The target is a response regulator from Bacteroidota, or possibly one domain of it.

Target sequence: MRKVLIIEDEAIISFGYRLQIERMGFEVIGVARSSAEAEALIALERPDLMIMDVYLKGPKTGLELAQEIHAKDPIPVVFLTASTKPEVVEAIRALKGSQYLAKPISSDGLSDVLEHFLRQHAER

Starting binder sequence: SNLSPGEERERRRREAKEAIKEIKAKIKKLRKKVAVEGLSEREANDVLDQLIKLMVDVGDDMRLPKAKRKFYADQVEALIKEIRRKLAALQ

Predicted starting complex, target first:
Amino acid sequence: MRKVLIIEDEAIISFGYRLQIERMGFEVIGVARSSAEAEALIALERPDLMIMDVYLKGPKTGLELAQEIHAKDPIPVVFLTASTKPEVVEAIRALKGSQYLAKPISSDGLSDVLEHFLRQHAER
Amino acid sequence: SNLSPGEERERRRREAKEAIKEIKAKIKKLRKKVAVEGLSEREANDVLDQLIKLMVDVGDDMRLPKAKRKFYADQVEALIKEIRRKLAALQ
């Protein structure tokens, strides 16, 4: 299962992530620029993994969105964050299978996270 | 930081200039590789991997304002499209 939903409001950034994720053999099922778009895309097709910024633009943060989704379906999330505040880290750890990657995101950092996910999935 | 406001502006300007220099050099190098006639499928895929790496790195390079990141990302995207056409022609 290798379906990824990208949640990122800047098109240049999300395009680079999409290219790399697809290059690694994942299927990017969509790119959402808001929580409303993300919820709509999830309803159409369930991703195996979400990649999102902790602090999305709009009324909900990425963390809040992930918590709401997780309450219904524990889809793992890779959070992109500039913050390492303990309360944020604890909240991410409460979302089973989720992890975070510090901004600025490099291609190597994204590859490492996706390889970790592949390894975890293969061991099942 | 320990820097005055004027020193911070100069530091940011210097970092942006370095980012531009680095990105331009990488684009120039990869444009030459894309232009090589008779690339094998393996060689073309290696160039594509390098271009994708550059695309991610340019998009996230916060030393540059969004407009500059877009300017260089568009150039990298054009090269990605070109190498993909070459790959498709080899199949």

All structures and effects on binding described here are computer predictions rather than measurements.

The first mutant carries Arg69Phe in helix 3 of the starting binder, which serves as the template. Arg69 forms a salt bridge with the target's Glu10. The mutant is expected to be a much weaker binder, and no reliable complex emerges. A neutral ring cannot pair with a carboxylate, which probably accounts for the loss.

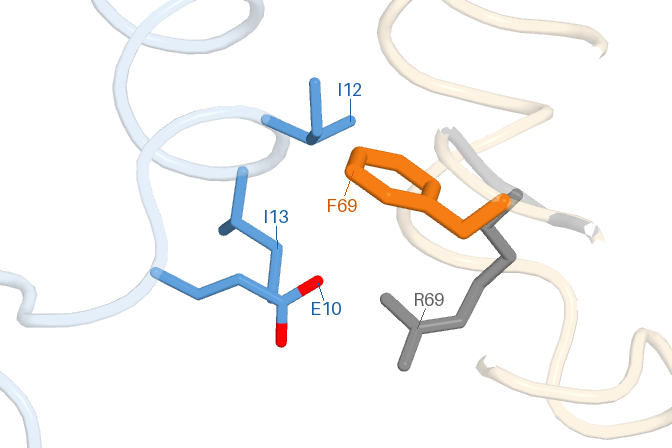
Arg69Phe overlaid on the template's pose near target Glu10, Ile12 and Ile13, with the old side chain gray, the new one orange and target residues blue. These views use one predicted model apiece and draw its polar contacts as dashes; the text goes by what most predictions agree on, which may be fewer bonds.

The next mutant combines Asp60Glu and Arg84Tyr. Asp60, in helix 2, hydrogen-bonds to target Tyr17 and lies against it and Ile105, while Arg84, in helix 3, grazes target Leu19. The pair is expected to reduce affinity. Both new residues keep the old contacts, but binder Val56 trades target Tyr17 for Gln20, and binder Met55 loses target Leu19. This shifted packing may be the cost, though neither swap can be singled out.

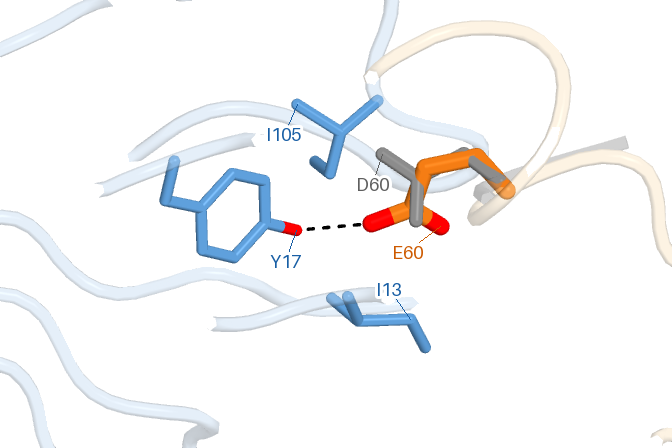
Asp60Glu with target Ile13, Tyr17 and Ile105.

Asp49Trp and Arg69Lys alter the binder's salt bridges to target Arg23 and Glu10, respectively. Together they are expected to hurt badly, leaving the binding mode uncertain. Tryptophan removes one charge, and lysine keeps the other on a shorter side chain, so either pairing could be disrupted.

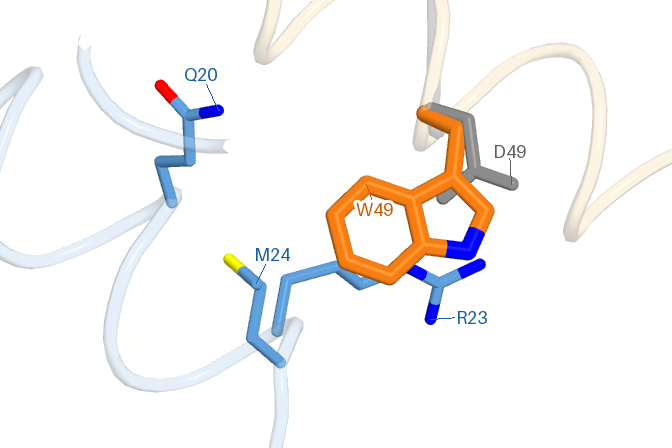
Asp49Trp overlaid on the template's pose near target Gln20, Arg23 and Met24.

Leu48Asp and Asp57Leu both fall in helix 2, where Leu48 rests against target Arg23 and Asp57 hydrogen-bonds to the backbone of target Ser107. A much weaker binder is expected. Asp48 gains a salt bridge to Arg23, but Leu57 makes no lasting contact, and binder Met55 shifts from target Leu19 to Gly16. The new charge pair apparently cannot offset the lost packing and hydrogen bond.

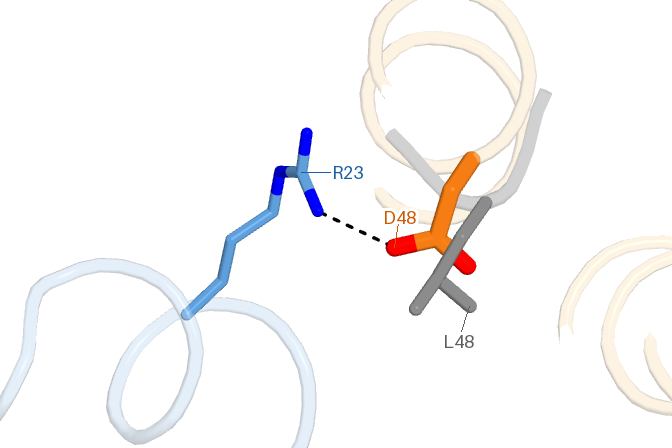
Leu48Asp with target Arg23.

Asp60Ile replaces the binder's hydrogen-bond partner for target Tyr17, and Met62Trp changes a loop residue that brushes target Ile13. Affinity is expected to stay about the same, and the template is retained. Ile60 now meets target Ile13 and Pro104, and Trp62 also settles against Ile13. The added nonpolar contact may balance the lost hydrogen bond.

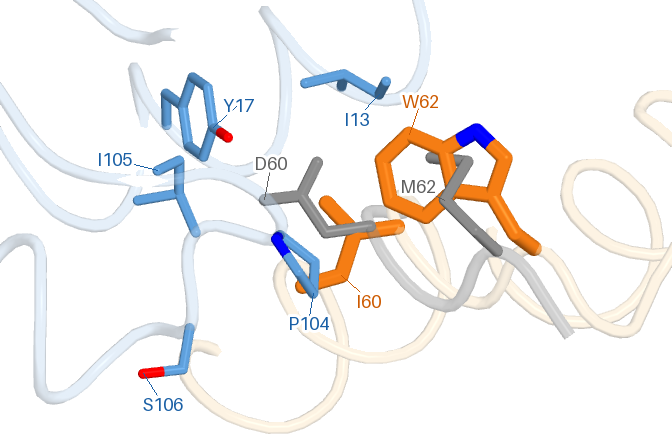
Asp60Ile and Met62Trp with target Ile13, Tyr17, Pro104, Ile105 and Ser106.

Val56Ser changes a helix 2 residue that sits against target Gly16, Tyr17 and Ser107. This swap is expected to reduce affinity sharply, and the binder cannot be placed reliably. Serine is small and polar, and probably leaves this patch underfilled.

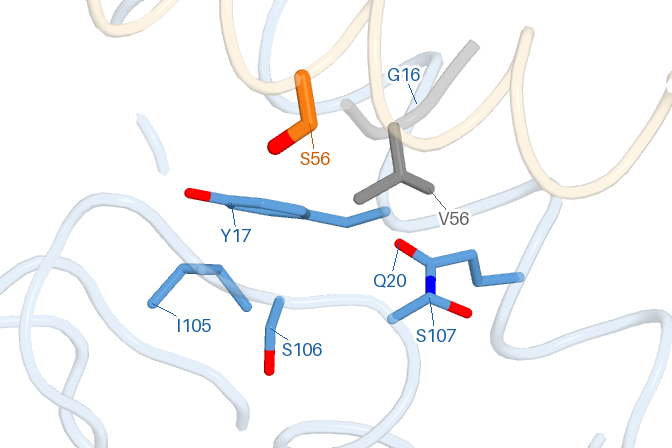
Val56Ser with target Gly16, Tyr17, Gln20, Ile105, Ser106 and Ser107.

In helix 3, Glu77Phe replaces a residue lying against target Phe15, and Arg84Met replaces one at the fringe of target Leu19. The mutant is expected to bind far more weakly, with no well-defined complex. Both swaps put nonpolar groups near nonpolar target residues, so the contacts offer no clear explanation.

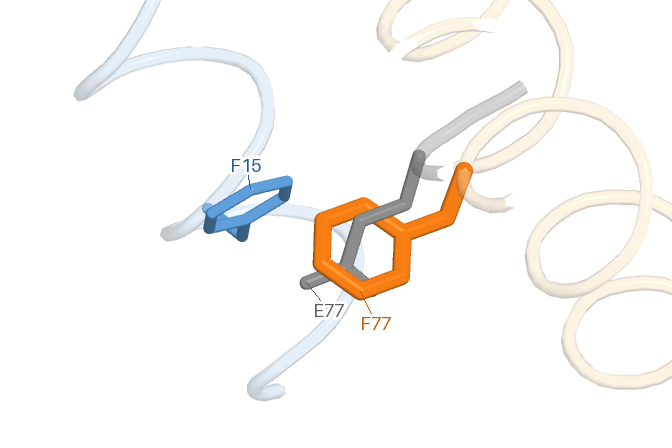
Glu77Phe with target Phe15.

Ala73Lys lengthens a helix 3 side chain that only just reaches target Ile12. It is expected to hurt severely, and no dependable binding mode results. A long, charged residue probably lacks room against this nonpolar surface.

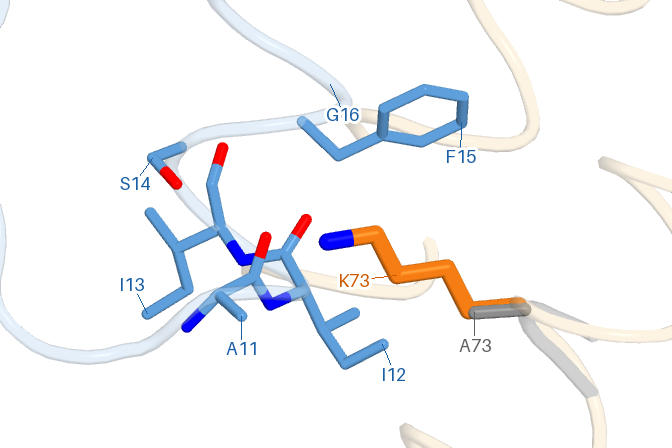
Ala73Lys overlaid on the template's pose near target residues Ala11 to Gly16.

Lys53Gln and Gly59Asn are both in helix 2. Lys53 contacts target Ser107 and forms a salt bridge with Asp108, while Gly59 skims target Ile12 and Ile13. This mutant is expected to be a far weaker binder and has no reliable placement. Asparagine may crowd the two isoleucines, but the effect of the lost charge cannot be separated out.

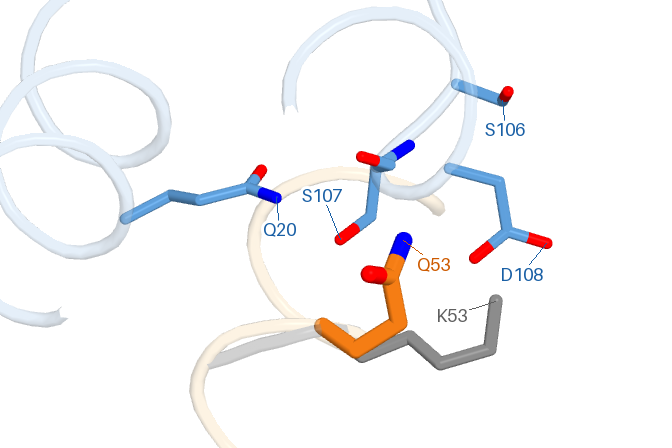
Lys53Gln overlaid on the template's pose near target Gln20, Ser106, Ser107 and Asp108.

Gly59Trp and Lys70Tyr place aromatic rings at two binder positions facing target Ile12, which Gly59 skims and Lys70 leans on. A large drop in affinity is expected, and the complex is again poorly defined. The rings may be too bulky here, although both Gly59 mutants carry a second swap.

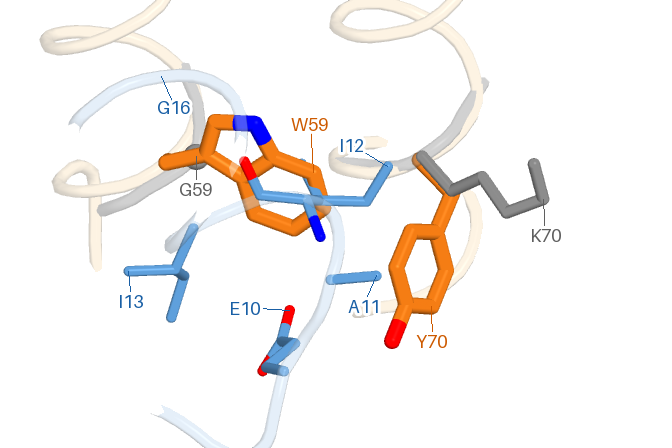
Gly59Trp and Lys70Tyr overlaid on the template's pose near target Glu10, Ala11, Ile12, Ile13 and Gly16.

Arg69Tyr and Arg84Trp replace the binder arginines that pair with target Glu10 and graze target Leu19, respectively. The combination is expected to hurt greatly and yields no trustworthy complex. As with Arg69Phe, loss of the salt bridge could be sufficient, though Trp84 may contribute.

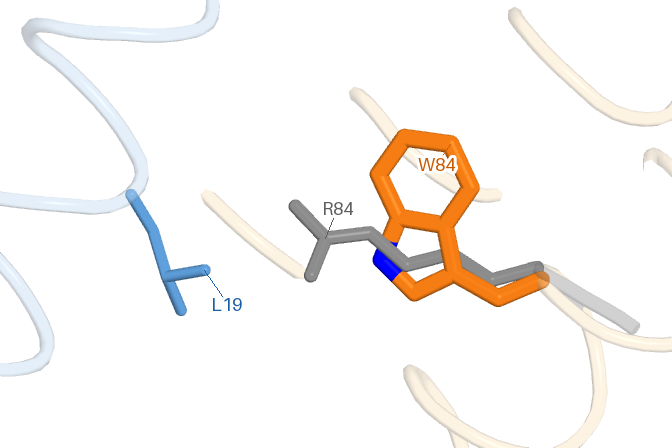
Arg84Trp overlaid on the template's pose near target Leu19.

Val56His returns to the binder position that contacts target Gly16, Tyr17 and Ser107. The result is expected to be a much weaker binder, with no settled orientation. Since both serine and histidine fare poorly, the site probably disfavors polar side chains, and the rigid ring may also fit badly.

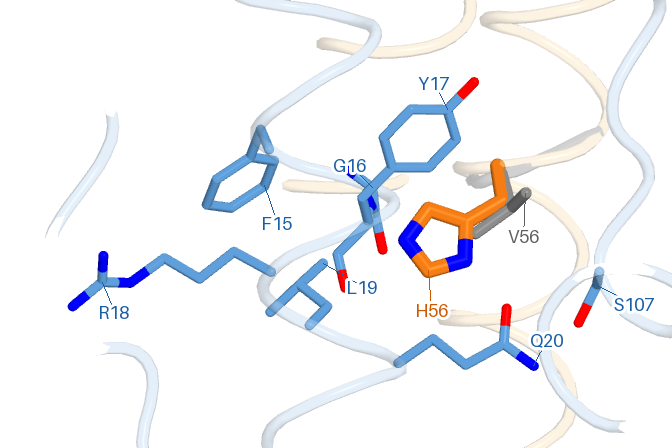
Val56His overlaid on the template's pose near target residues Phe15 to Gln20 and Ser107.

Ile80Asn alters a helix 3 residue in marginal contact with target Leu19. The swap is expected to reduce affinity. Asn80 keeps the same faint contact, so the interface does not explain the result. Asparagine's low helix propensity is one possible cause.

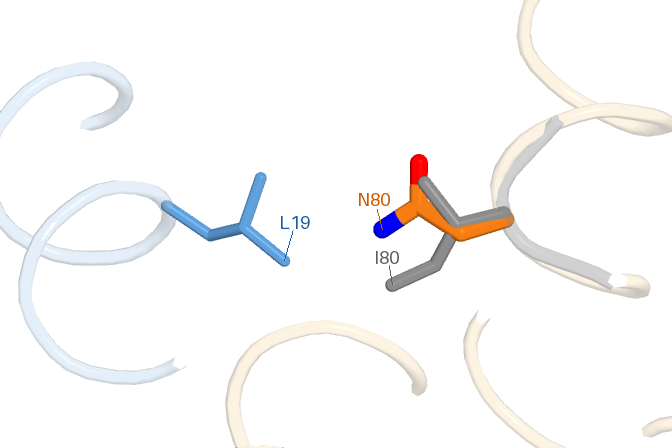
Ile80Asn with target Leu19.

Lys53Ser and Val56Met change two helix 2 residues that touch target Ser107, the first also pairing with Asp108 and the second lying on Gly16 and Tyr17. This mutant is expected to be a stronger binder and becomes the template. Ser53 gives up the salt bridge but hydrogen-bonds to Ser107. Met56 keeps valine's contacts and extends to target Gln20, Ile105, Ser106 and Leu110, while binder Asp60 stops resting against Tyr17. A flexible, nonpolar chain plausibly fills the site better, but neither swap is tested alone.

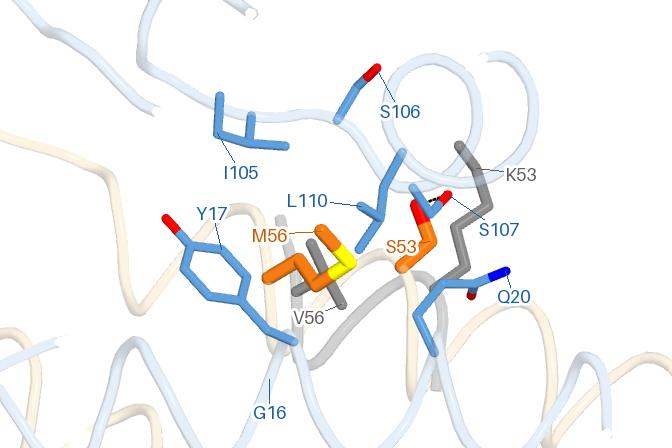
Val56Met and Lys53Ser with target Gly16, Tyr17, Gln20, Ile105, Ser106, Ser107 and Leu110.

Asn45Leu and Ile80Thr are made on this template. Asn45, in helix 2, hydrogen-bonds to target Arg23, including through backbone, and Ile80 brushes target Leu19. The swaps are expected to hurt substantially. Leu45 scarcely reaches Arg23 and binder Leu48 loses contact with it, while Thr80 stays marginal. A looser hold on Arg23 is a likely cause, though Thr80 may share responsibility.

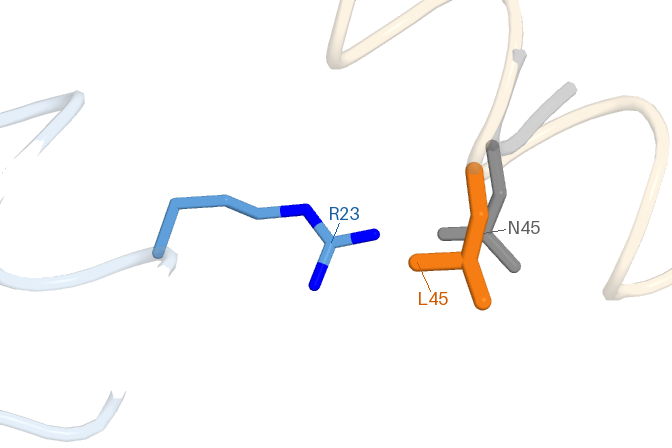
Asn45Leu with target Arg23.

Asp49Tyr and Asp57Arg replace two acids in helix 2. Asp49 pairs with target Arg23, whereas Asp57 has no stable target contact in the current template. Far weaker binding is expected, and no reliable complex forms. The lost salt bridge is a plausible cause, in line with the Asp49Trp mutant, but the added positive charge may also matter.

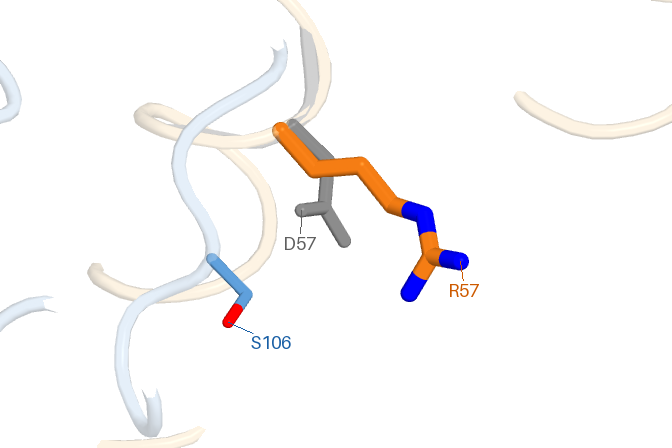
Asp57Arg overlaid on the template's pose near target Ser106.

Asp60Glu is next made alone. In the current template, Asp60 touches target Pro104 and hydrogen-bonds to the backbone of Ile105. The swap is expected to enhance affinity and is carried into the template. Glu60 hydrogen-bonds to target Tyr17 and lies against Pro104 and Ile105, probably helped by its extra methylene. Its earlier, poorer showing may reflect the accompanying Arg84Tyr or the different residues then at binder positions 53 and 56.

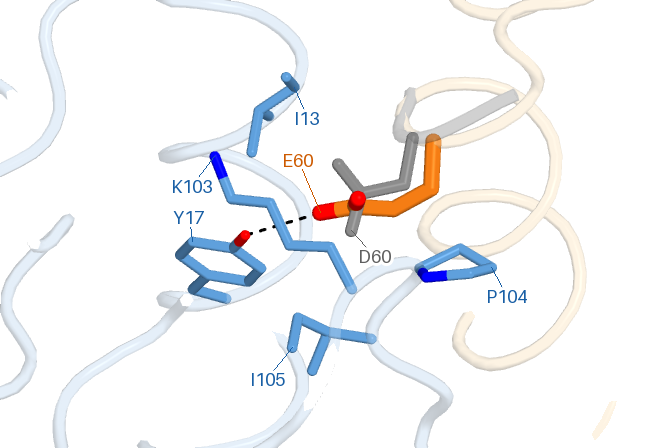
Asp60Glu with target Ile13, Tyr17, Lys103, Pro104 and Ile105.

Glu60Lys reverses the charge of the binder residue that now engages target Tyr17, Pro104 and Ile105. It is expected to reduce affinity greatly. Lys60 retains only Pro104, and binder Met56 loses target Leu110. Because the Asp60Ile mutant tolerates losing the Tyr17 hydrogen bond, the positive charge near target Lys103 may be an additional penalty.

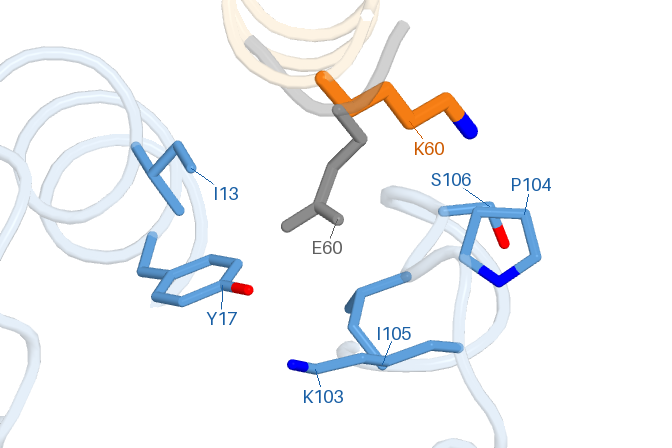
Glu60Lys with target Ile13, Tyr17, Lys103, Pro104, Ile105 and Ser106.

The best design overall carries Lys53Ser, Val56Met and Asp60Glu. Its interface is modelled with confidence, and it is expected to be a much stronger binder than the starting design.

Final binder sequence: SNLSPGEERERRRREAKEAIKEIKAKIKKLRKKVAVEGLSEREANDVLDQLISLMMDVGEDMRLPKAKRKFYADQVEALIKEIRRKLAALQ

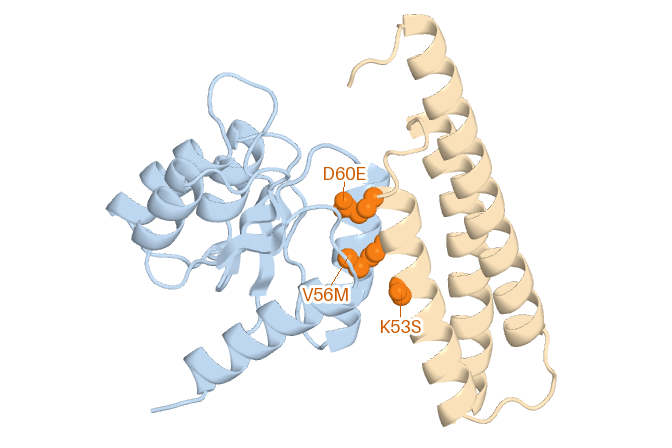
The final complex, with the target pale blue, the binder pale orange and side chains that differ from the start as orange spheres.

The predictions favor a nonpolar core on binder helix 2, with Ile52 and Met55 covering target Phe15, Leu19 and Gln20, and a long, flexible Met56 reaching from Gly16 and Tyr17 to Leu110. Beside this core, they favor Ser53 as a hydrogen-bond partner for target Ser107 and Glu60 for Tyr17. Target Arg23 is held by binder Asn45, Leu48 and the acidic Asp49. On helix 3, Arg69 supplies a positive charge for target Glu10, while Lys70 and Glu77 lie against target Ile12 and Phe15.

The predictions argue against polar residues at binder position 56, lysine at 60 or 73, asparagine at 80 and loss of the arginine at 69. Larger side chains at 59 and aromatic ones at 49, 70, 77 or 84 also look unfavorable, though that evidence comes only from double mutants.